The target is an integron gene cassette protein from an unclassified Sphingomonas, possibly just one domain of it: MLRGKNFATGSAGPILSEIAARVSKIAGPGAGDAFLYAEADDGWVAPFVFKDLAESVAYRMLEEDTLCAELSGEILNLWYSAPPDQKWNAVIMTVSGNTFDARFQYAEGWDESEDEADRCNRMVKAKFGDKPITYPTDPL

The starting design is a 63-residue minibinder: REYDLPPRFVVRAEPGRARVEFAFVDADGELHDAELEVPNPDGKWPTLLKEITRALREYREAR

Predicted structure:
Amino acid sequence: MLRGKNFATGSAGPILSEIAARVSKIAGPGAGDAFLYAEADDGWVAPFVFKDLAESVAYRMLEEDTLCAELSGEILNLWYSAPPDQKWNAVIMTVSGNTFDARFQYAEGWDESEDEADRCNRMVKAKFGDKPITYPTDPL
Amino acid sequence: REYDLPPRFVVRAEPGRARVEFAFVDADGELHDAELEVPNPDGKWPTLLKEITRALREYREAR
């Protein structure tokens, strides 16, 4: 388990589990994975949640107002829990059934000229390839 | 196709206030690109969660 570059030891586990639960709720039921890409900084968070469906990948973050706010708070909790020399720029999580996998991206190689949506699109494309992304018809 | 950009939802919390920024395309095809300001009086998430949720609900009901 990486220690010096990757924060995810000890105190992170319970917070990650809470995040996974909220991601699963936002993504909704069904066999496909739920996917989170989120960026954070001091007092700032931009979460994106997707559900893998048979023919598409559905964006789900704006479907539920309370869940959006709750997830944002838990991601900020995770960010604040990281030691100062282990503050991450982004967390990427896949939730599969009762399990999850999470990894972090740090400042090394970070392209400041992109915005969070551009970086999210690259992550979604890397995860799901050419699957079309669908958006809610009645968000918020 | 001008609406192929992914929607976004961003929270920025500061002492005393927070901003919730979001963008999406509604069922009528109209782009929403909005910023809501809410109070953040104690800097703690339980209070801020209630304020954000209220603001989002009011936005939804007004549109």

The site on the target spans strands carrying W44 to F50 and Y59, a helix carrying T66 to L76, another around A117, and loops at G43, M61 to D65 and Y135 to L140. Every structure and every effect on binding here comes from computation, not experiment. Each step edits the reference, the best design so far, and only improvements are carried forward.

Step 1. Binder F24, in the second strand, rests on the target's L62, P139 and L140. How should F24P rank against the reference in predicted binding?

Result: Level. Proline makes no steady contact and the pose shifts. Binder L5 reaches the target's A117 and D118, perhaps offsetting the loss.

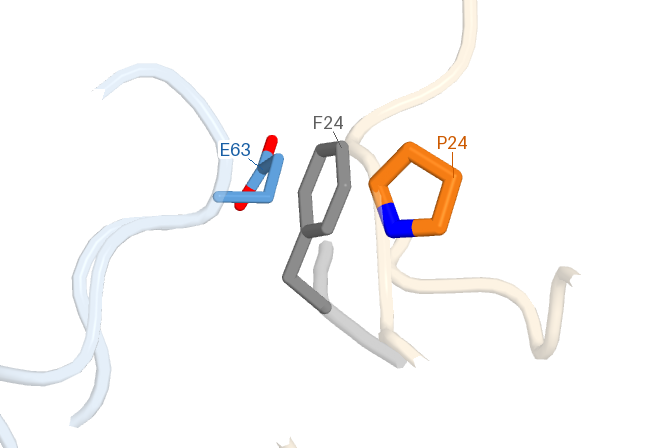
F24P near target E63, with the old binder laid onto the new pose, the old side chain gray, the new one orange and target residues blue. Throughout, dashed lines are the polar contacts of just the one model drawn; only those that persist from model to model count as bonds in the text.

Step 2. Binder L56, in the helix, touches the target's D65 and L140. Is L56V predicted to be a weaker or stronger partner?

Result: Weaker, it appears, with no reliable placement on the target. Valine may be too short to reach across.

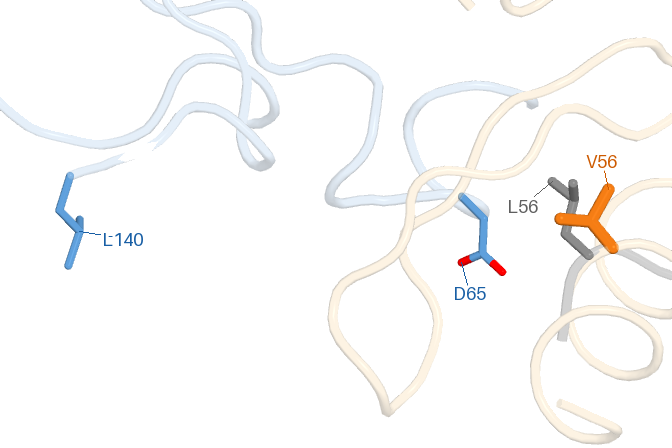
L56V with target D65 and L140.

Step 3. L56Y puts a ring at that same spot beside the target's D65 and L140. Is predicted binding up, down or flat?

Result: Down, again without a dependable pose. A broad, rigid ring may fit poorly here.

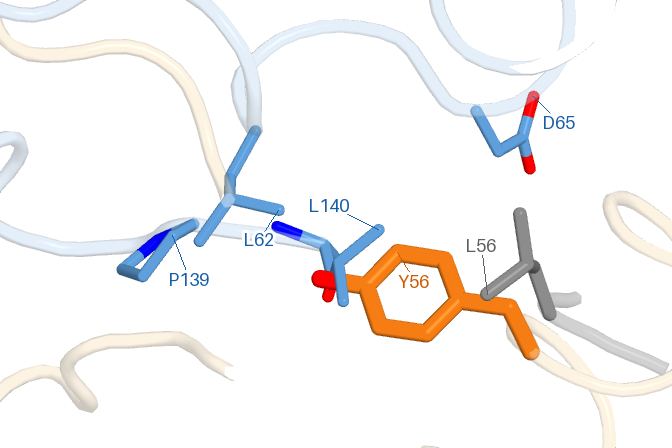
L56Y laid onto the earlier pose, with target L62, D65, P139 and L140.

Step 4. The binder's helical W45 lies against the target's S72, G73 and L76. Where should W45L rank in modelled binding?

Result: Level with the reference. Leucine touches only target G73, but binder R57 gains a salt bridge to target D65 and a hydrogen bond to T66, which may compensate.

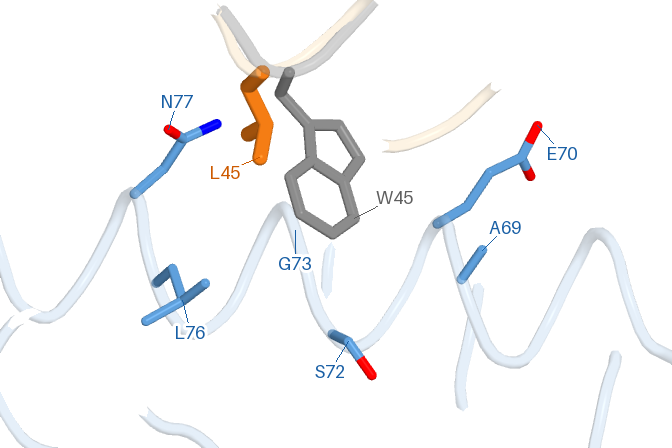
W45L with target residues including S72, G73 and L76.

Step 5. Binder A13, in the first strand, forms a backbone hydrogen bond with target G43. Is A13S expected to bind more weakly or more strongly?

Result: Apparently neither. Serine keeps the bond and settles against G43, but its small polar side chain seems to add little.

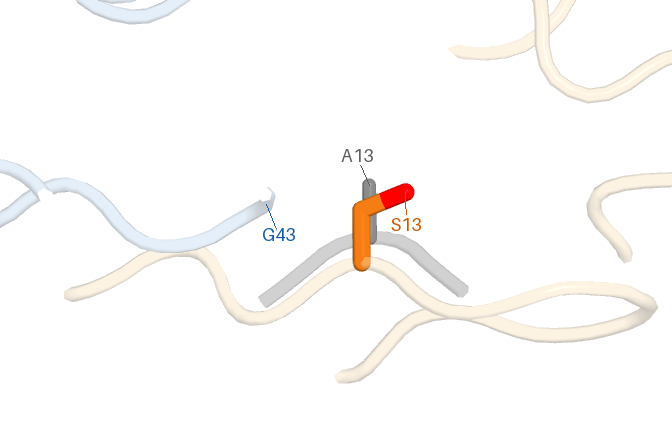
A13S with target G43.

Step 6. F24L shrinks the binder side chain that covers the target's L62, P139 and L140. Up, down or flat for computed binding?

Result: Down, and no trustworthy pose emerges. Lost ring surface is too simple an explanation, since proline was tolerated; the contacts leave the difference unexplained.

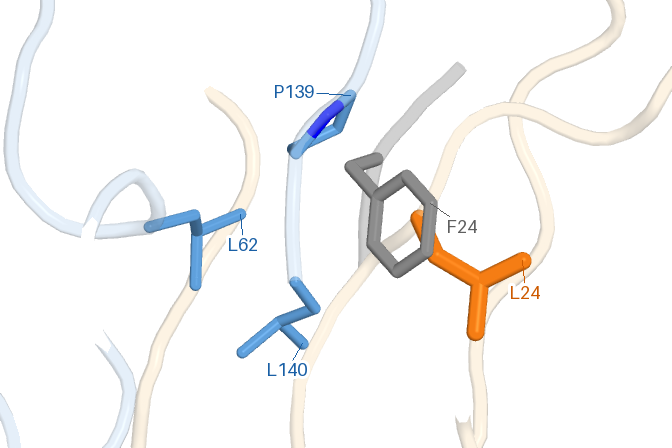
F24L laid onto the earlier pose, with target L62, P139 and L140.

Step 7. The binder's helical R60 leans on target L140. How should R60N rank in predicted binding?

Result: Level with the reference. Asparagine still touches L140 and hydrogen-bonds to its backbone, while binder R63 loses such a bond, plausibly an even trade.

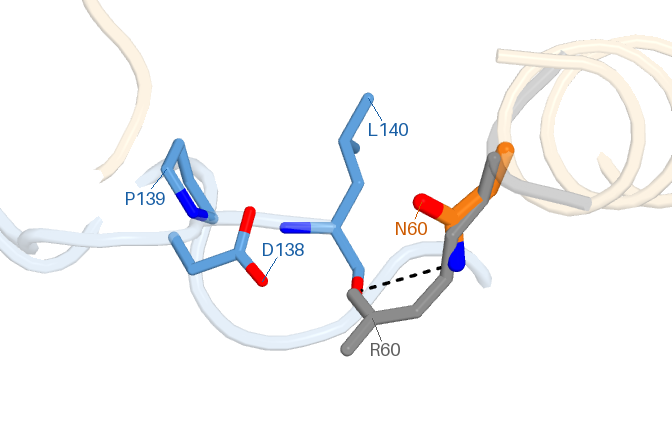
R60N with target D138, P139 and L140.

Step 8. Binder D26, in the second strand, only grazes target T137. Is D26E modelled as a weaker or stronger partner?

Result: Apparently neither. Glutamate brushes the target's T137 and D138. Binder V25 gains a backbone bond to D138, but binder F24 and R63 each lose a contact, so the changes may cancel.

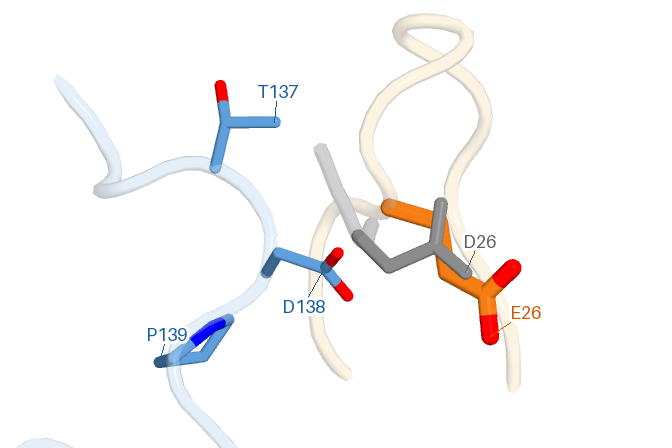
D26E with target T137, D138 and P139.

Step 9. Binder A23, on the same strand, hardly meets target L62. Is predicted binding up, down or flat after A23V?

Result: Flat. Valine is just as remote, so its added bulk probably goes unused.

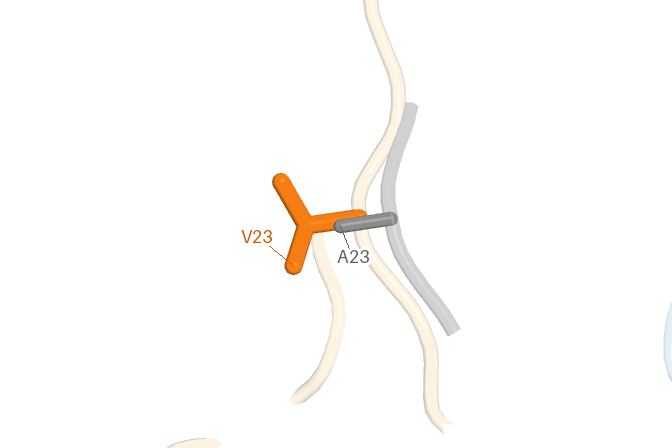
A23V, with no target residue close enough to be drawn.

Step 10. The binder's helical L49 sits against the target's A69 and E70. Where should L49V rank in computed binding?

Result: Above the reference, which it replaces. Valine keeps both contacts, and binder R57 gains a hydrogen bond to target T66. A compact nonpolar side chain may let the two helices sit together more comfortably.

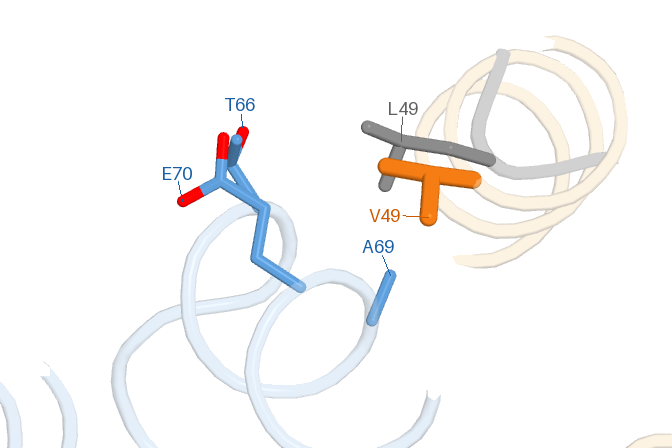
L49V with target T66, A69 and E70.

Step 11. Binder V11, in the first strand, meets target V45 through both its side chain and a backbone hydrogen bond. Is V11A predicted to be weaker or stronger?

Result: Much weaker, it appears, with no convincing pose. Alanine offers less nonpolar surface and favors strands less, which could undermine the pairing.

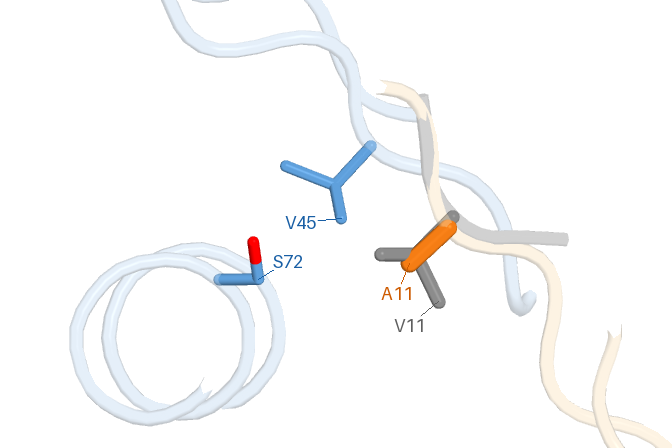
V11A with target V45 and S72.

Step 12. In the reference, binder A13 touches target G43 and bonds to its backbone. Up, down or flat for modelled binding after A13V?

Result: Up sharply, and this becomes the reference. Valine keeps both interactions, and binder V25 gains a backbone bond to target D138, though binder V11 and R57 each lose a contact. Branched and nonpolar, valine may steady the strand pairing as alanine and serine do not.

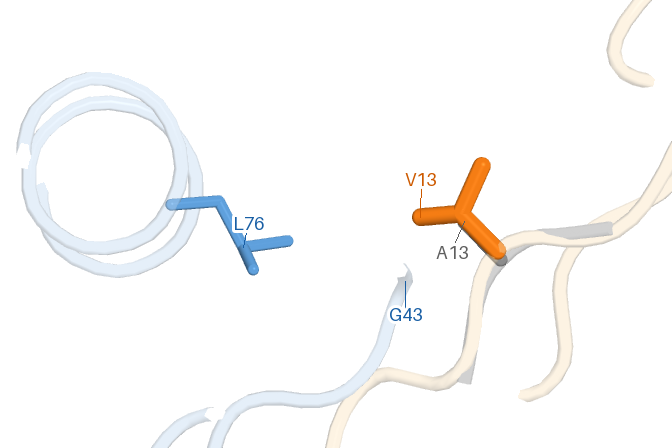
A13V with target G43 and L76.

Step 13. The binder's helical I52 presses on target A69. How should I52V rank in predicted binding?

Result: Far below the reference. Valine still touches A69, while contacts elsewhere rearrange and binder V25 loses its bond to target D138. The contacts hardly explain so large a drop; isoleucine's extra carbon may be needed for a snug fit.

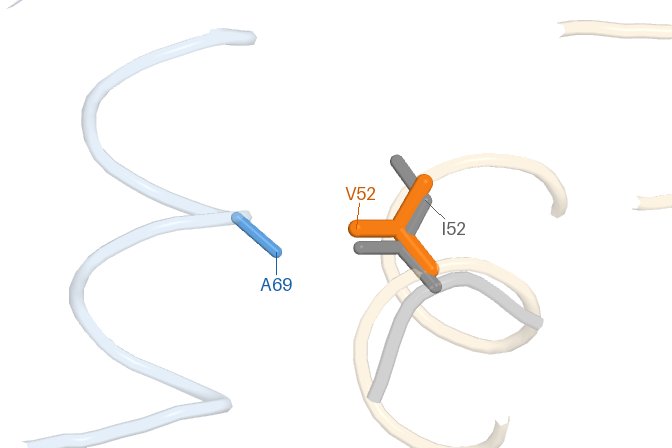
I52V with target A69.

Step 14. I52R places a positive charge where that isoleucine meets target A69. Is a weaker or stronger partner expected?

Result: Much weaker, it appears, and the binder finds no reliable position. A long, charged side chain probably suits this largely nonpolar patch badly.

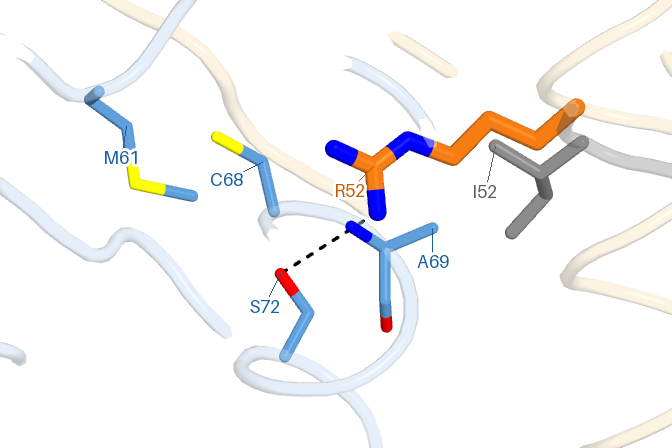
I52R with target M61, C68, A69 and S72.

Step 15. Binder L56 now touches only target D65. On this reference, is computed binding up, down or flat after L56Y?

Result: Far down. Tyrosine touches the target's D65 and L140, but binder R60 loses a salt bridge to D65, and binder V25 and R63 lose hydrogen bonds to the target's terminal loop. The ring may displace useful neighbors.

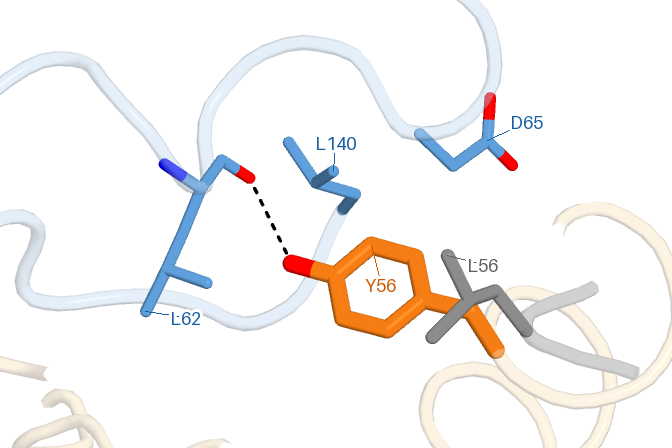
L56Y with target L62, D65 and L140.

Step 16. L56R swaps that same leucine, resting on target D65, for arginine. Where should it rank in modelled binding?

Result: Above the reference, so it is carried forward. Arginine hydrogen-bonds to the backbone of target E63. Binder L5 gains the target's A117, D118 and N121, while binder F9, F22 and F24 each give up a contact. Length, flexibility and positive charge plausibly suit this acidic loop, and neither valine nor tyrosine combines them.

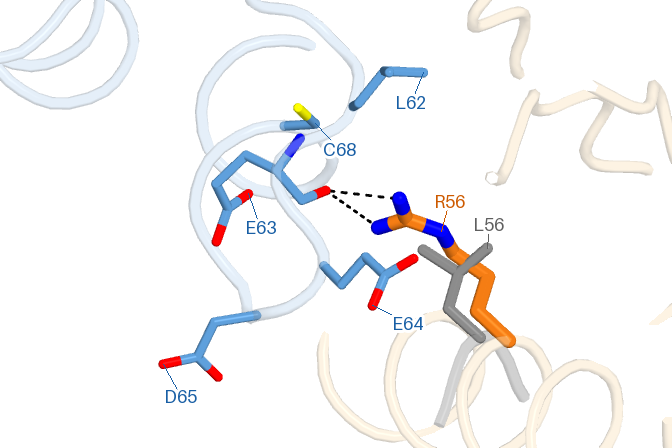
L56R with target L62, E63, E64, D65 and C68.

Step 17. Binder V49 nestles among the target's T66, A69 and E70. Is V49Q predicted to be a weaker or stronger partner?

Result: Weaker, it appears. Glutamine retains only A69, and a new hydrogen bond from binder W45 to that residue's backbone does not make up the difference. As with leucine, a longer side chain seems to fit less well.

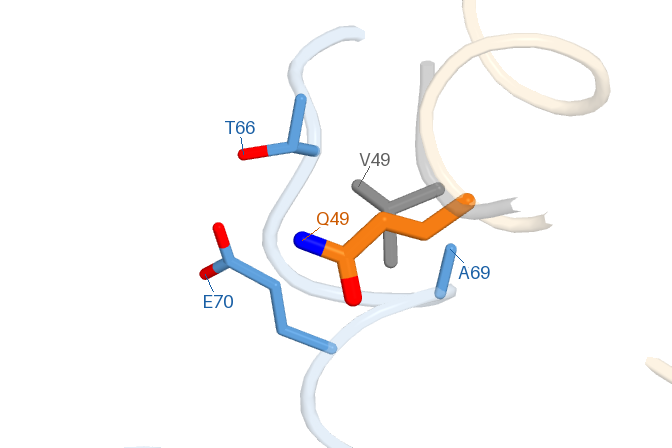
V49Q with target T66, A69 and E70.

Step 18. Binder R8, in the opening loop, now forms salt bridges with the target's D115 and E116. Up, down or flat for expected binding after R8F?

Result: Down steeply. Phenylalanine merely skims target Y59, and binder R56 loses its bond to target E63. Removing the charge that matched the two acidic residues is the likely cause.

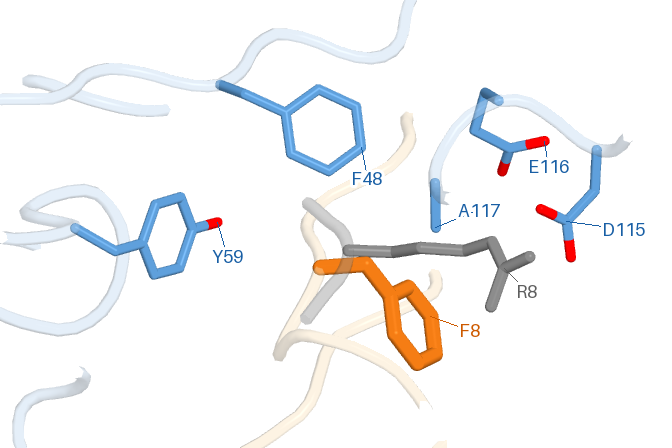
R8F with target F48, Y59, D115, E116 and A117.

Step 19. Binder R12, in the first strand, lies on target W44. How should R12T rank in predicted binding?

Result: Level with the reference, so R12 stays. Threonine also lies on W44, suggesting that this contact needs no charge.

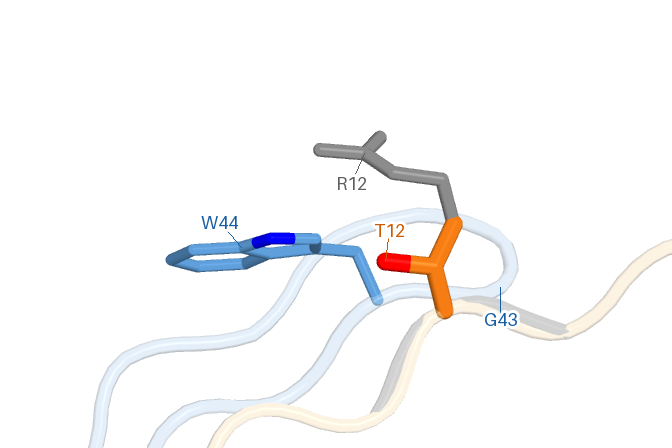
R12T with target G43 and W44.

The best design overall carries L49V, A13V and L56R. It is predicted to bind far better than the start, with a confidently modelled interface: REYDLPPRFVVRVEPGRARVEFAFVDADGELHDAELEVPNPDGKWPTLVKEITRARREYREAR

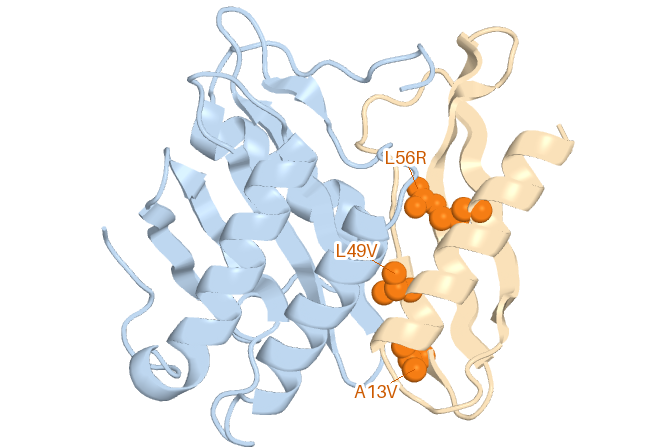
The whole final complex, target pale blue and binder pale orange, with side chains that differ from the start as orange spheres.

What does this target want from a binder? The predictions favor a strand paired with the target's G43 to V45, with valine at binder positions 11 and 13. Ahead of that strand, they favor arginine at binder position 8, facing the target's D115 and E116. The binder's L5, P6, P7, F9 and V10 supply nonpolar contacts around it, though none was tested by an edit.

On the binder's helix, the predictions favor compact valine at 49 and isoleucine at 52, both against target A69, and arginine at 56 beside the acidic loop from E63 to D65. Binder positions 12, 23, 26, 45 and 60 each tolerated the one replacement tried.

The predictions argue against alanine at binder position 11, phenylalanine at 8, leucine at 24, glutamine at 49, valine or arginine at 52, and valine or tyrosine at 56. Touching more of the target is not enough: the models seem to reward side chains whose size and charge match the surface they face.